# Nanobody replacements against a Paenibacillus phage tail assembly protein

The target was a phage tail assembly protein from Paenibacillus, or possibly one domain of it. The binding site was a mostly helical surface mixing hydrophobic and polar side chains.

Target sequence: MEIKLVIDKKEKTFTVPFVSARMLRKSVEFSKTRNTSDLSPEDLDEMADYTVDLFGAQFTRDNVYDGLSSHEFIPTVMYLMNAAVSKVNDDAGGNEDPNVRARA

Starting nanobody (VHH): QVQLQESGGGLVQPGGSLRLSCAASGRTSNSVAMSWFRQAPGKEREFVAVAFRLLGMTFYADSVQGRFTVSRDDAKNTVYLQMNSLKPEDTAVYYCAIDEVGSHFSYYDYWGQGTQVTVSA

The two are predicted to dock like this:
């Protein structure tokens, strides 16, 4: 999993080093307690913070808010939440994919 | 290989309703996102709606919010688009698309052939 953020007018790419069970728990909690068609400013802050935590704090909340366009923010974070859950459960293939190992 | 087949398009009067279906065959049970796009004559293809698999999340383009509902039946590998309060501006070819692996909103691995929706008096 990766994200591209515009920071200091430059596009930077970050990768997830490790997807923890805590991140899976956060994804499930968000999906069960939030109406994704009626998000509050506090819900948006949680989505940005989820992204920071998922990427091991390689960037800040402000970097997420300023580095994604307004129409990309919500679907990008939704994708990350779903992908994090999918990757935890999708190991049956015996795969040596470096992305499963969180490419550094 | 994944094959996508849309159905349910047709001619409808303004204010009417249609329900599109897209059945996927092959290895699609682990898809992250199933989406609908549309393309009107002379325009670029545009995003309509997405349904995510594991958390039940959905997201819609502003132009269809509140009128369209996307849903999935993962047992049948099928995505649906319920279109209500249809307007002439909704006239387009509607495509379904599946993203199994990609991390980007605009990257879809498989696309259907499309189904025509025409909204006119």
């Amino acid at each position: 999993m990766e994200i591209k953020l515009v920071i200091d007018k430059k596009e930077k790419t970050f990768t997830v080093p490790f997807v923890s069970a805590r991140m899976l728990r956060k994804s499930v909690e968000f999906s069960k307690t939030r109406n994704t068609s009626d998000l509050s400013p506090e819900d948006l802050d949680e989505m940005a913070d989820y992204t920071v935590d998922l990427f091991g704090a390689q960037f800040t909340r402000d970097n997420v808010y300023d580095g994604l366009s307004s129409h990309e923010f919500i679907p990008t974070v939704m994708y990350l939440m779903n992908a994090a859950v999918s990757k935890v459960n999708d190991d049956a293939g015996g795969n040596e994919d470096p992305n499963v190992r969180a490419r550094a | 290989q994944v094959q996508l087949q849309e159905s349910g398009g047709g001619l409808v009067q303004p204010g009417g309703s249609l329900r599109l279906s897209c059945a996927a065959s092959g290895r699609t049970s682990n898809s992250v996102a199933m989406s609908w796009f549309r393309q009107a004559p002379g325009k670029e293809r545009e995003f309509v709606a997405v349904a995510f698999r594991l958390l039940g999340m959905t997201f819609y383009a502003d132009s269809v919010q509140g009128r369209f509902t996307v849903s999935r039946d993962d047992a049948k590998n099928t995505v649906y688009l319920q279109m209500n309060s249809l307007k002439p501006e909704d006239t387009a070819v509607y495509y379904c698309a599946i993203d199994e692996v990609g991390s980007h909103f605009s990257y879809y691995d498989y696309w259907g052939q499309g189904t025509q929706v025409t909204v006119s008096a």

Every structure and binding outcome here was computed rather than measured. Residues are numbered sequentially along each chain, not by an antibody scheme. Each mutant was compared with the parent sequence, the best design up to that point. All replacements were in the binder.

## L55F

In CDR2, L55 lay against target S27, V28, S31, M81, N82 and V85, and its backbone hydrogen-bonded to N82. Were the binder to take on L55F, the predicted result would be a large loss of binding. No reliable pose emerged, perhaps because a rigid ring did not fit leucine's space.

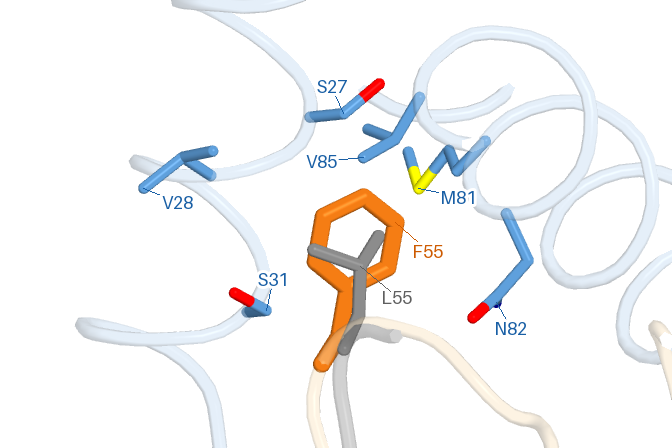
L55F overlaid on the parent's pose near target S27, V28, S31, M81, N82 and V85, with the old side chain gray, the new one orange and target residues blue. Each close-up shows one of several predicted models, with close polar atoms joined by dashes; the description keeps to bonds found in a majority of the models.

## F52I

F52, also in CDR2, rested on target M78, Y79 and N82. Should the binder carry F52I, its affinity was predicted to fall steeply. The mutant could not be placed with confidence. Isoleucine is hydrophobic too, but probably could not substitute for a broad, flat ring.

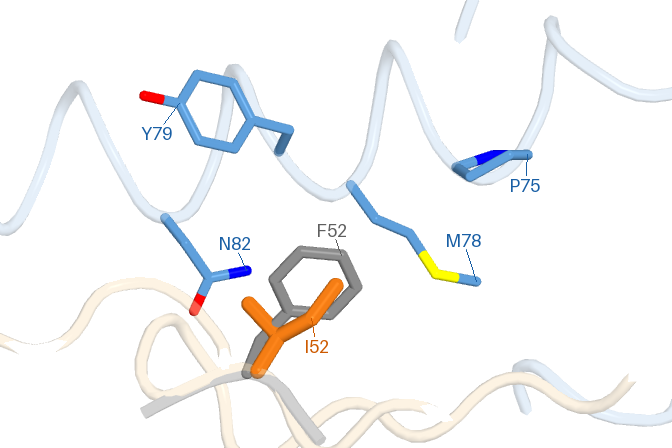
F52I overlaid on the parent's pose, with target P75, M78, Y79 and N82.

## F52N

Asparagine then replaced the same ring over target M78, Y79 and N82. The predicted effect of F52N was much weaker binding. The pose was again uncertain, and a small polar amide presumably covered this patch poorly.

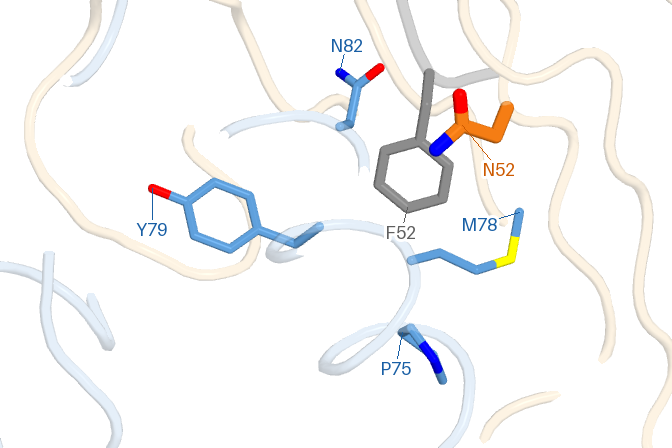
F52N beside target P75, M78, Y79 and N82.

## R53Y + F59G

In CDR2, R53 grazed target N82, while F59 covered target I74, P75 and M78. Swapping in R53Y + F59G was predicted to leave a far weaker binder. No dependable pose was found. Glycine removed a whole hydrophobic side chain, a plausible cost, although the replacements could not be judged separately.

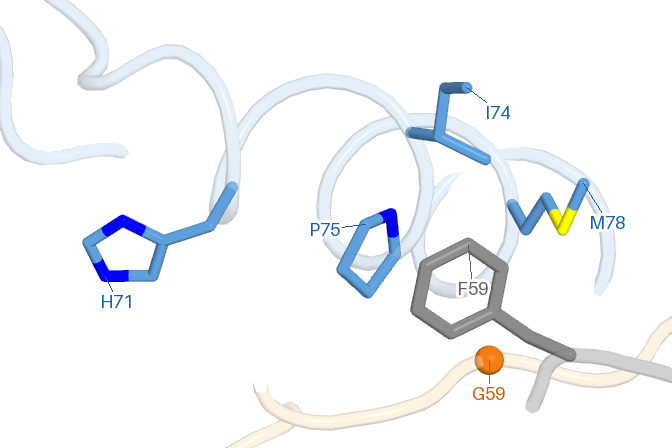
F59G near target H71, I74, P75 and M78.

## F59I

This mutant changed only F59, the ring on target I74, P75 and M78. Were the binder to adopt F59I, the computed result would be a severe loss of binding. Its placement was unresolved, and hydrophobicity alone seemed insufficient here.

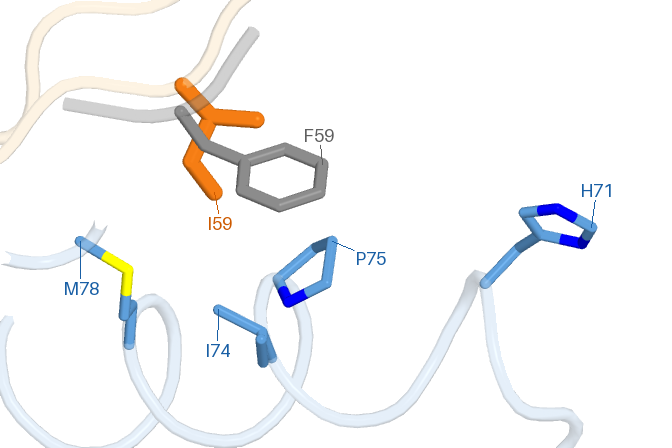
F59I facing target H71, I74, P75 and M78.

## F59L

Leucine next replaced F59 against target I74, P75 and M78. With F59L, affinity was expected to fall, though less than with isoleucine. This mutant also lacked a trustworthy pose. Leucine branches farther from the backbone, as phenylalanine does, which may have made it the closer mimic.

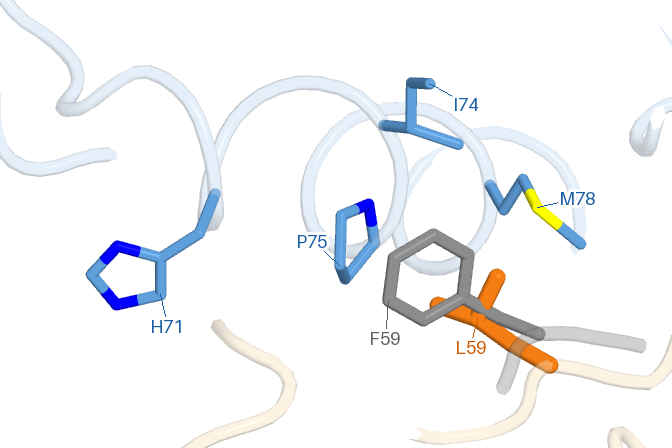
F59L with target H71, I74, P75 and M78.

## M57L + S103D

M57 in CDR2 touched target F30, S31, T36, M78 and M81, and the backbone of S103 in CDR3 hydrogen-bonded to target Y79. The expected effect of M57L + S103D was far weaker binding. No convincing pose appeared. Either the branched leucine or the new charge could have been responsible.

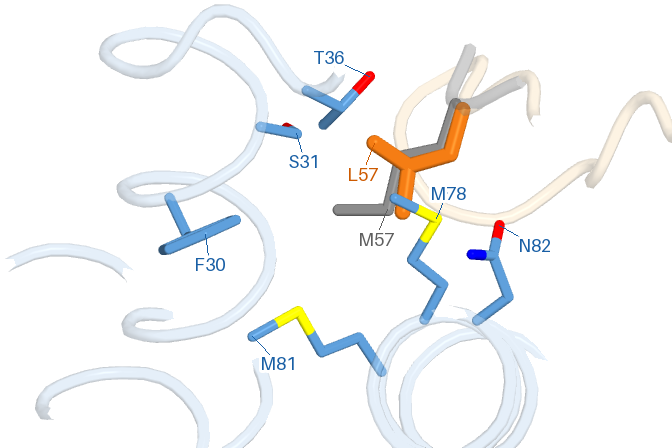
M57L overlaid on the parent's pose among target F30, S31, T36, M78, M81 and N82.

## S103G

S103 bonded to target Y79 through its backbone, and this replacement removed its side chain. Swapping in S103G was predicted to make a stronger binder, and the mutant became the parent sequence.

G103 kept the hydrogen bond. Binder A33 gained contact with target Y79, while binder F59 lost target M78. Glycine's flexibility may have let the loop settle more comfortably.

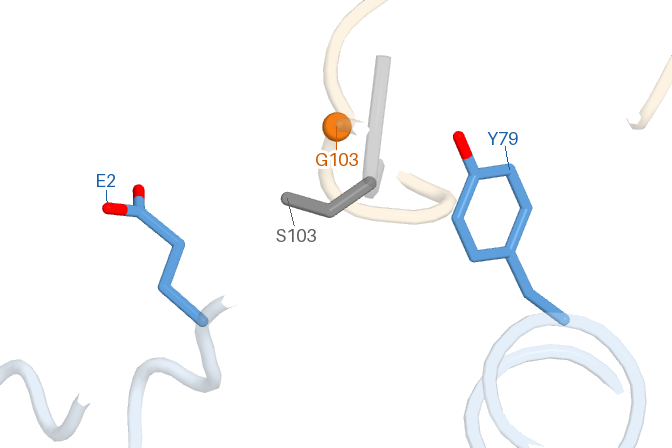
S103G near target E2 and Y79.

## R27V

R27 in CDR1 formed a salt bridge with target D97. Were the binder to take on R27V, the predicted result would be a loss of binding. Valine made no lasting target contact, so the missing charge pair probably explained the drop.

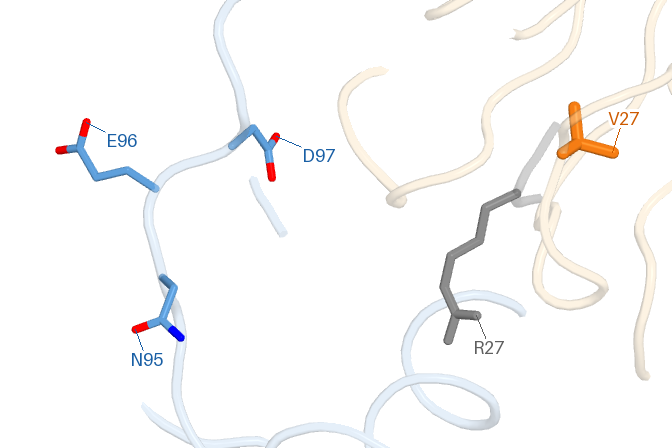
R27V with target N95, E96 and D97.

## L54Y

L54 in CDR2 lay on target V85 and S86. Should the binder carry L54Y, its affinity was predicted to rise, so this replacement joined S103G in the parent sequence.

Y54 kept those contacts, added packing on target N82 and hydrogen-bonded to it through the backbone. The pose shifted, costing binder V32 its contact with target A83 and binder L55 its bond to N82. The ring's wider coverage of the helix apparently outweighed these losses.

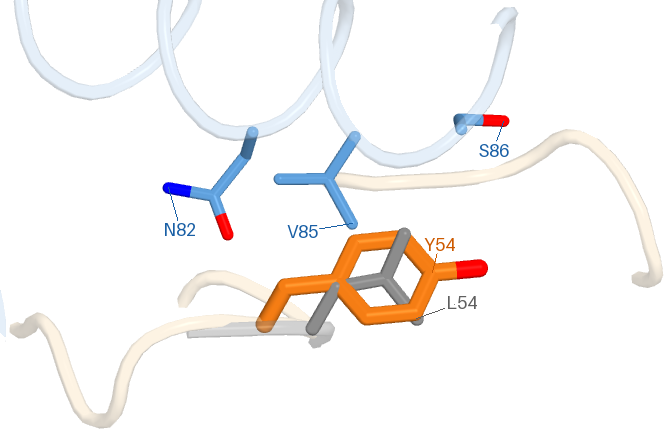
L54Y against target N82, V85 and S86.

## M57I

M57 now touched target S31 and M78. The modelled effect of M57I was much weaker binding. The binder shifted, and I57 retained only M78. Methionine's long, flexible chain probably spanned a gap that a branched residue could not.

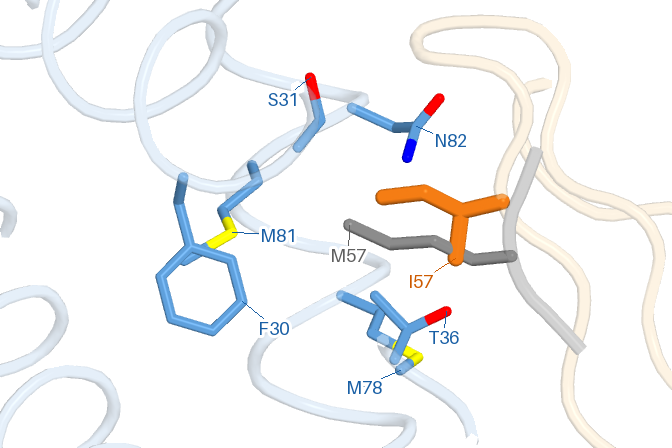
M57I among target F30, S31, T36, M78, M81 and N82.

## L55I

L55 still nestled among target S27, V28, S31, M81, N82 and V85. Swapping in L55I was predicted to leave a far weaker binder.

In a shifted pose, I55 lost target S27, V28 and V85 while reaching M78. Binder V32 stopped packing on target Y79 and N82, and new hydrogen bonds, including one from the I55 backbone to N82, did not compensate. As the two residues are isomers, shape was the probable cause.

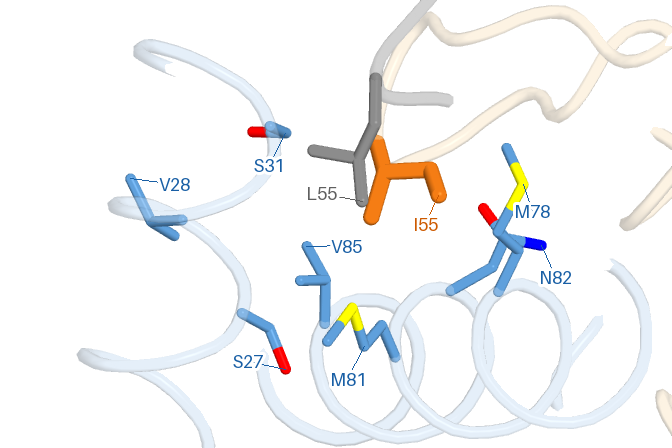
L55I with target S27, V28, S31, M78, M81, N82 and V85.

## A33L + H104A

A33 in CDR1 touched target Y79, while H104 in CDR3 lay against target E2 and hydrogen-bonded to it. Were the binder to take on A33L + H104A, the predicted result would be improved binding. Both entered the parent sequence.

L33 stayed on Y79, and A104 only brushed E2 and Y79. Binder G103 gained a backbone-to-backbone hydrogen bond with E2, and binder Y107 both packed against and bonded to E2, while binder D99 lost its bond and packing with Y79. Leucine may have covered Y79 better, or alanine made room near E2, but neither was tested alone.

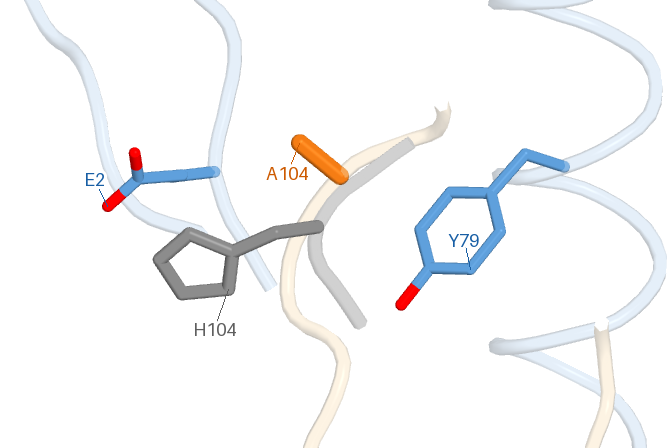
H104A near target E2 and Y79.

## L55F

In the updated parent sequence, L55 again met target S27, V28, S31, M81, N82 and V85. With L55F, affinity was expected to fall sharply. Phenylalanine touched the same residues, and only binder Y107's packing on target E2 disappeared. The contacts did little to explain so large a drop, though crowding was possible.

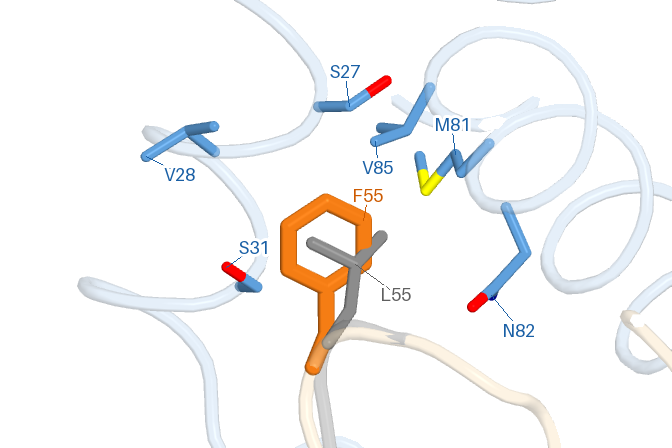
L55F among target S27, V28, S31, M81, N82 and V85.

## Y54H

Y54 covered target N82, V85 and S86, with a backbone hydrogen bond to N82. The computed effect of Y54H was that binding became neither stronger nor weaker, and tyrosine was retained. Histidine preserved the N82 and V85 interactions and traded packing on S86 for a hydrogen bond, suggesting that either ring suited this partly polar spot.

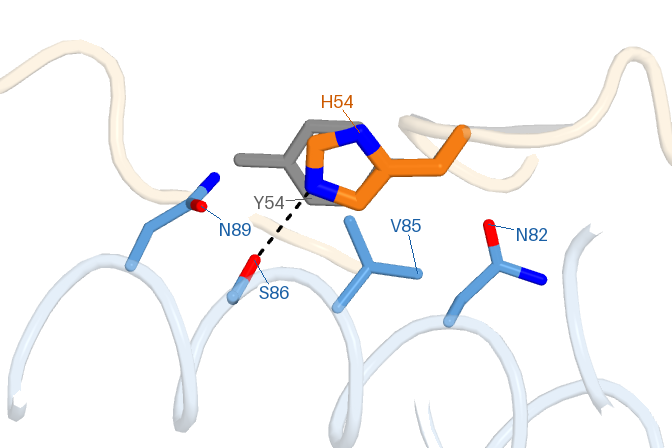
Y54H beside target N82, V85, S86 and N89.

## D99E + Y107D

In CDR3, D99 made only glancing contact with target Y79, while Y107 hydrogen-bonded to target E2 and K4 and leaned on E2. Swapping in D99E + Y107D was predicted to leave a weaker binder.

E99 remained marginal. D107 formed a salt bridge with K4 but sat near the like-charged E2. Repulsion may have offset that bridge and the new packing by binder A104 and F105, although D99E could also have caused the loss.

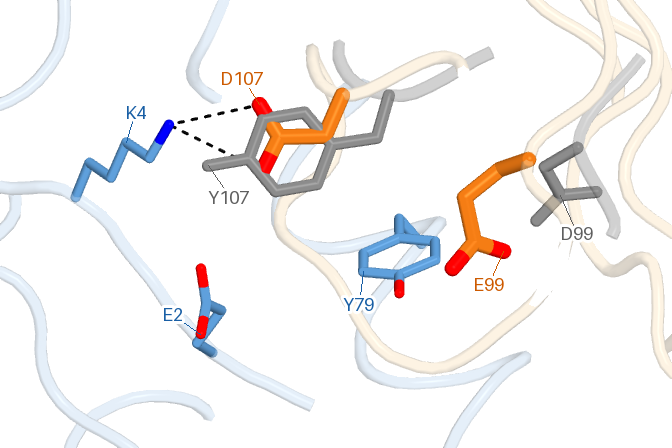
D99E + Y107D with target E2, K4 and Y79.

## D99E

D99, at the fringe of target Y79, was then replaced alone. Were the binder to adopt D99E, the computed result would be a loss of binding. E99 hardly reached Y79 either, but binder Y107 lost its bond and packing with target E2. The longer side chain may have disturbed CDR3, so the previous loss could not be pinned on Y107D.

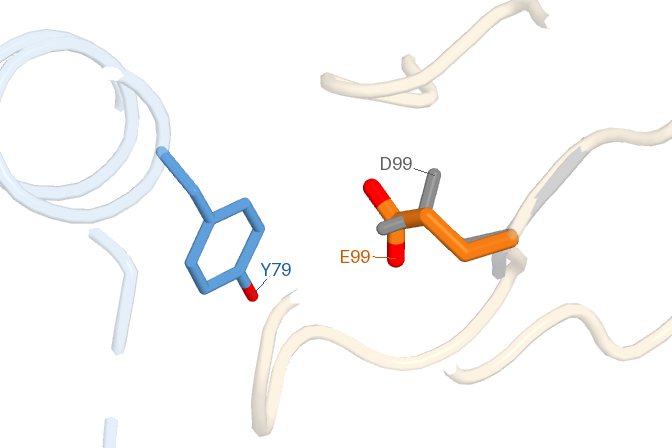
D99E near target Y79, with the parent overlaid on the mutant's pose.

## F52P

F52 by now rested on target P75, M78, Y79 and N82. Should the binder carry F52P, its affinity was predicted to plummet. No credible pose remained. Proline removed the aromatic surface, as isoleucine and asparagine had, and may also have distorted the backbone.

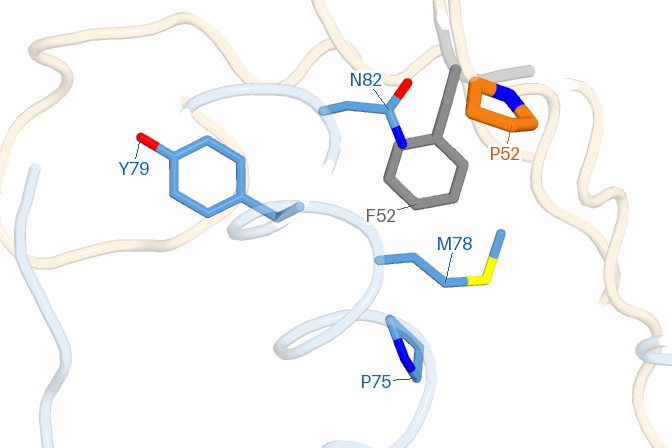
F52P with target P75, M78, Y79 and N82.

## F105V

F105 in CDR3 lay across target P75 and Y79. The predicted effect of F105V was weaker binding. Valine touched target T76 and Y79 in a shifted pose, and binder G103 and Y107 lost hold of target E2. The ring had probably helped position the loop.

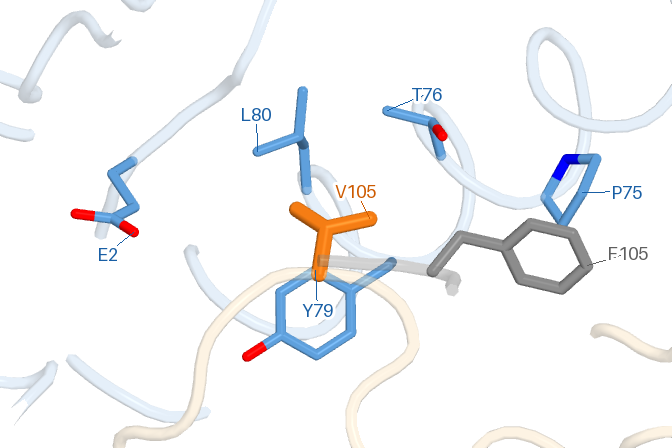
F105V near target E2, P75, T76, Y79 and L80.

## The final design and the target's preferences

The best design combined A33L, L54Y, S103G and H104A. It had a confidently modelled interface and was predicted to bind far better than the starting nanobody.

Final sequence: QVQLQESGGGLVQPGGSLRLSCAASGRTSNSVLMSWFRQAPGKEREFVAVAFRYLGMTFYADSVQGRFTVSRDDAKNTVYLQMNSLKPEDTAVYYCAIDEVGGAFSYYDYWGQGTQVTVSA

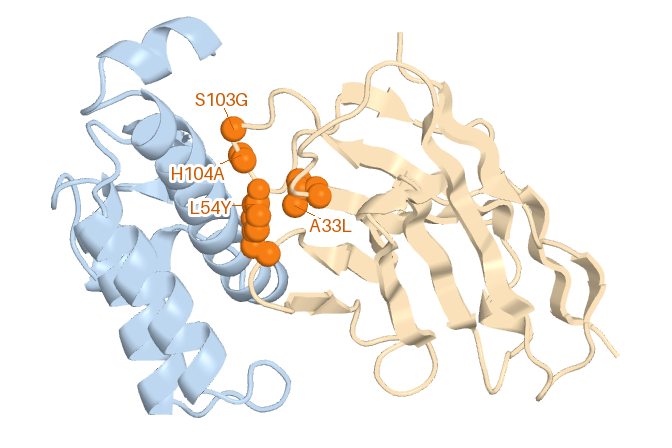
The final complex, with the target pale blue, the binder pale orange and the replaced side chains as orange spheres.

The predictions favored a closely fitted, hydrophobic CDR2 along the target helix running from I74 to S86. They preferred phenylalanine at binder positions 52 and 59, leucine at 55 and methionine at 57, the last two also reaching target S31. At binder position 54, tyrosine and histidine served about equally.

Around target Y79, the favored binder carried V32, L33 and F105. Glycine at 103 was preferred, and alanine at 104 was supported only together with L33. In that arrangement, binder G103 bonded to target E2, and binder Y107 to E2 and K4. Binder R27 and D99 were also worth keeping.

The predictions argued against removing the rings at binder positions 52, 59 and 105, enlarging 55, or introducing isoleucine at 55 or 57. An acid beside target E2 was suspect but not tested alone. Across the central patch, hydrophobic side chains were not interchangeable, and the models favored those whose shape matched the surface.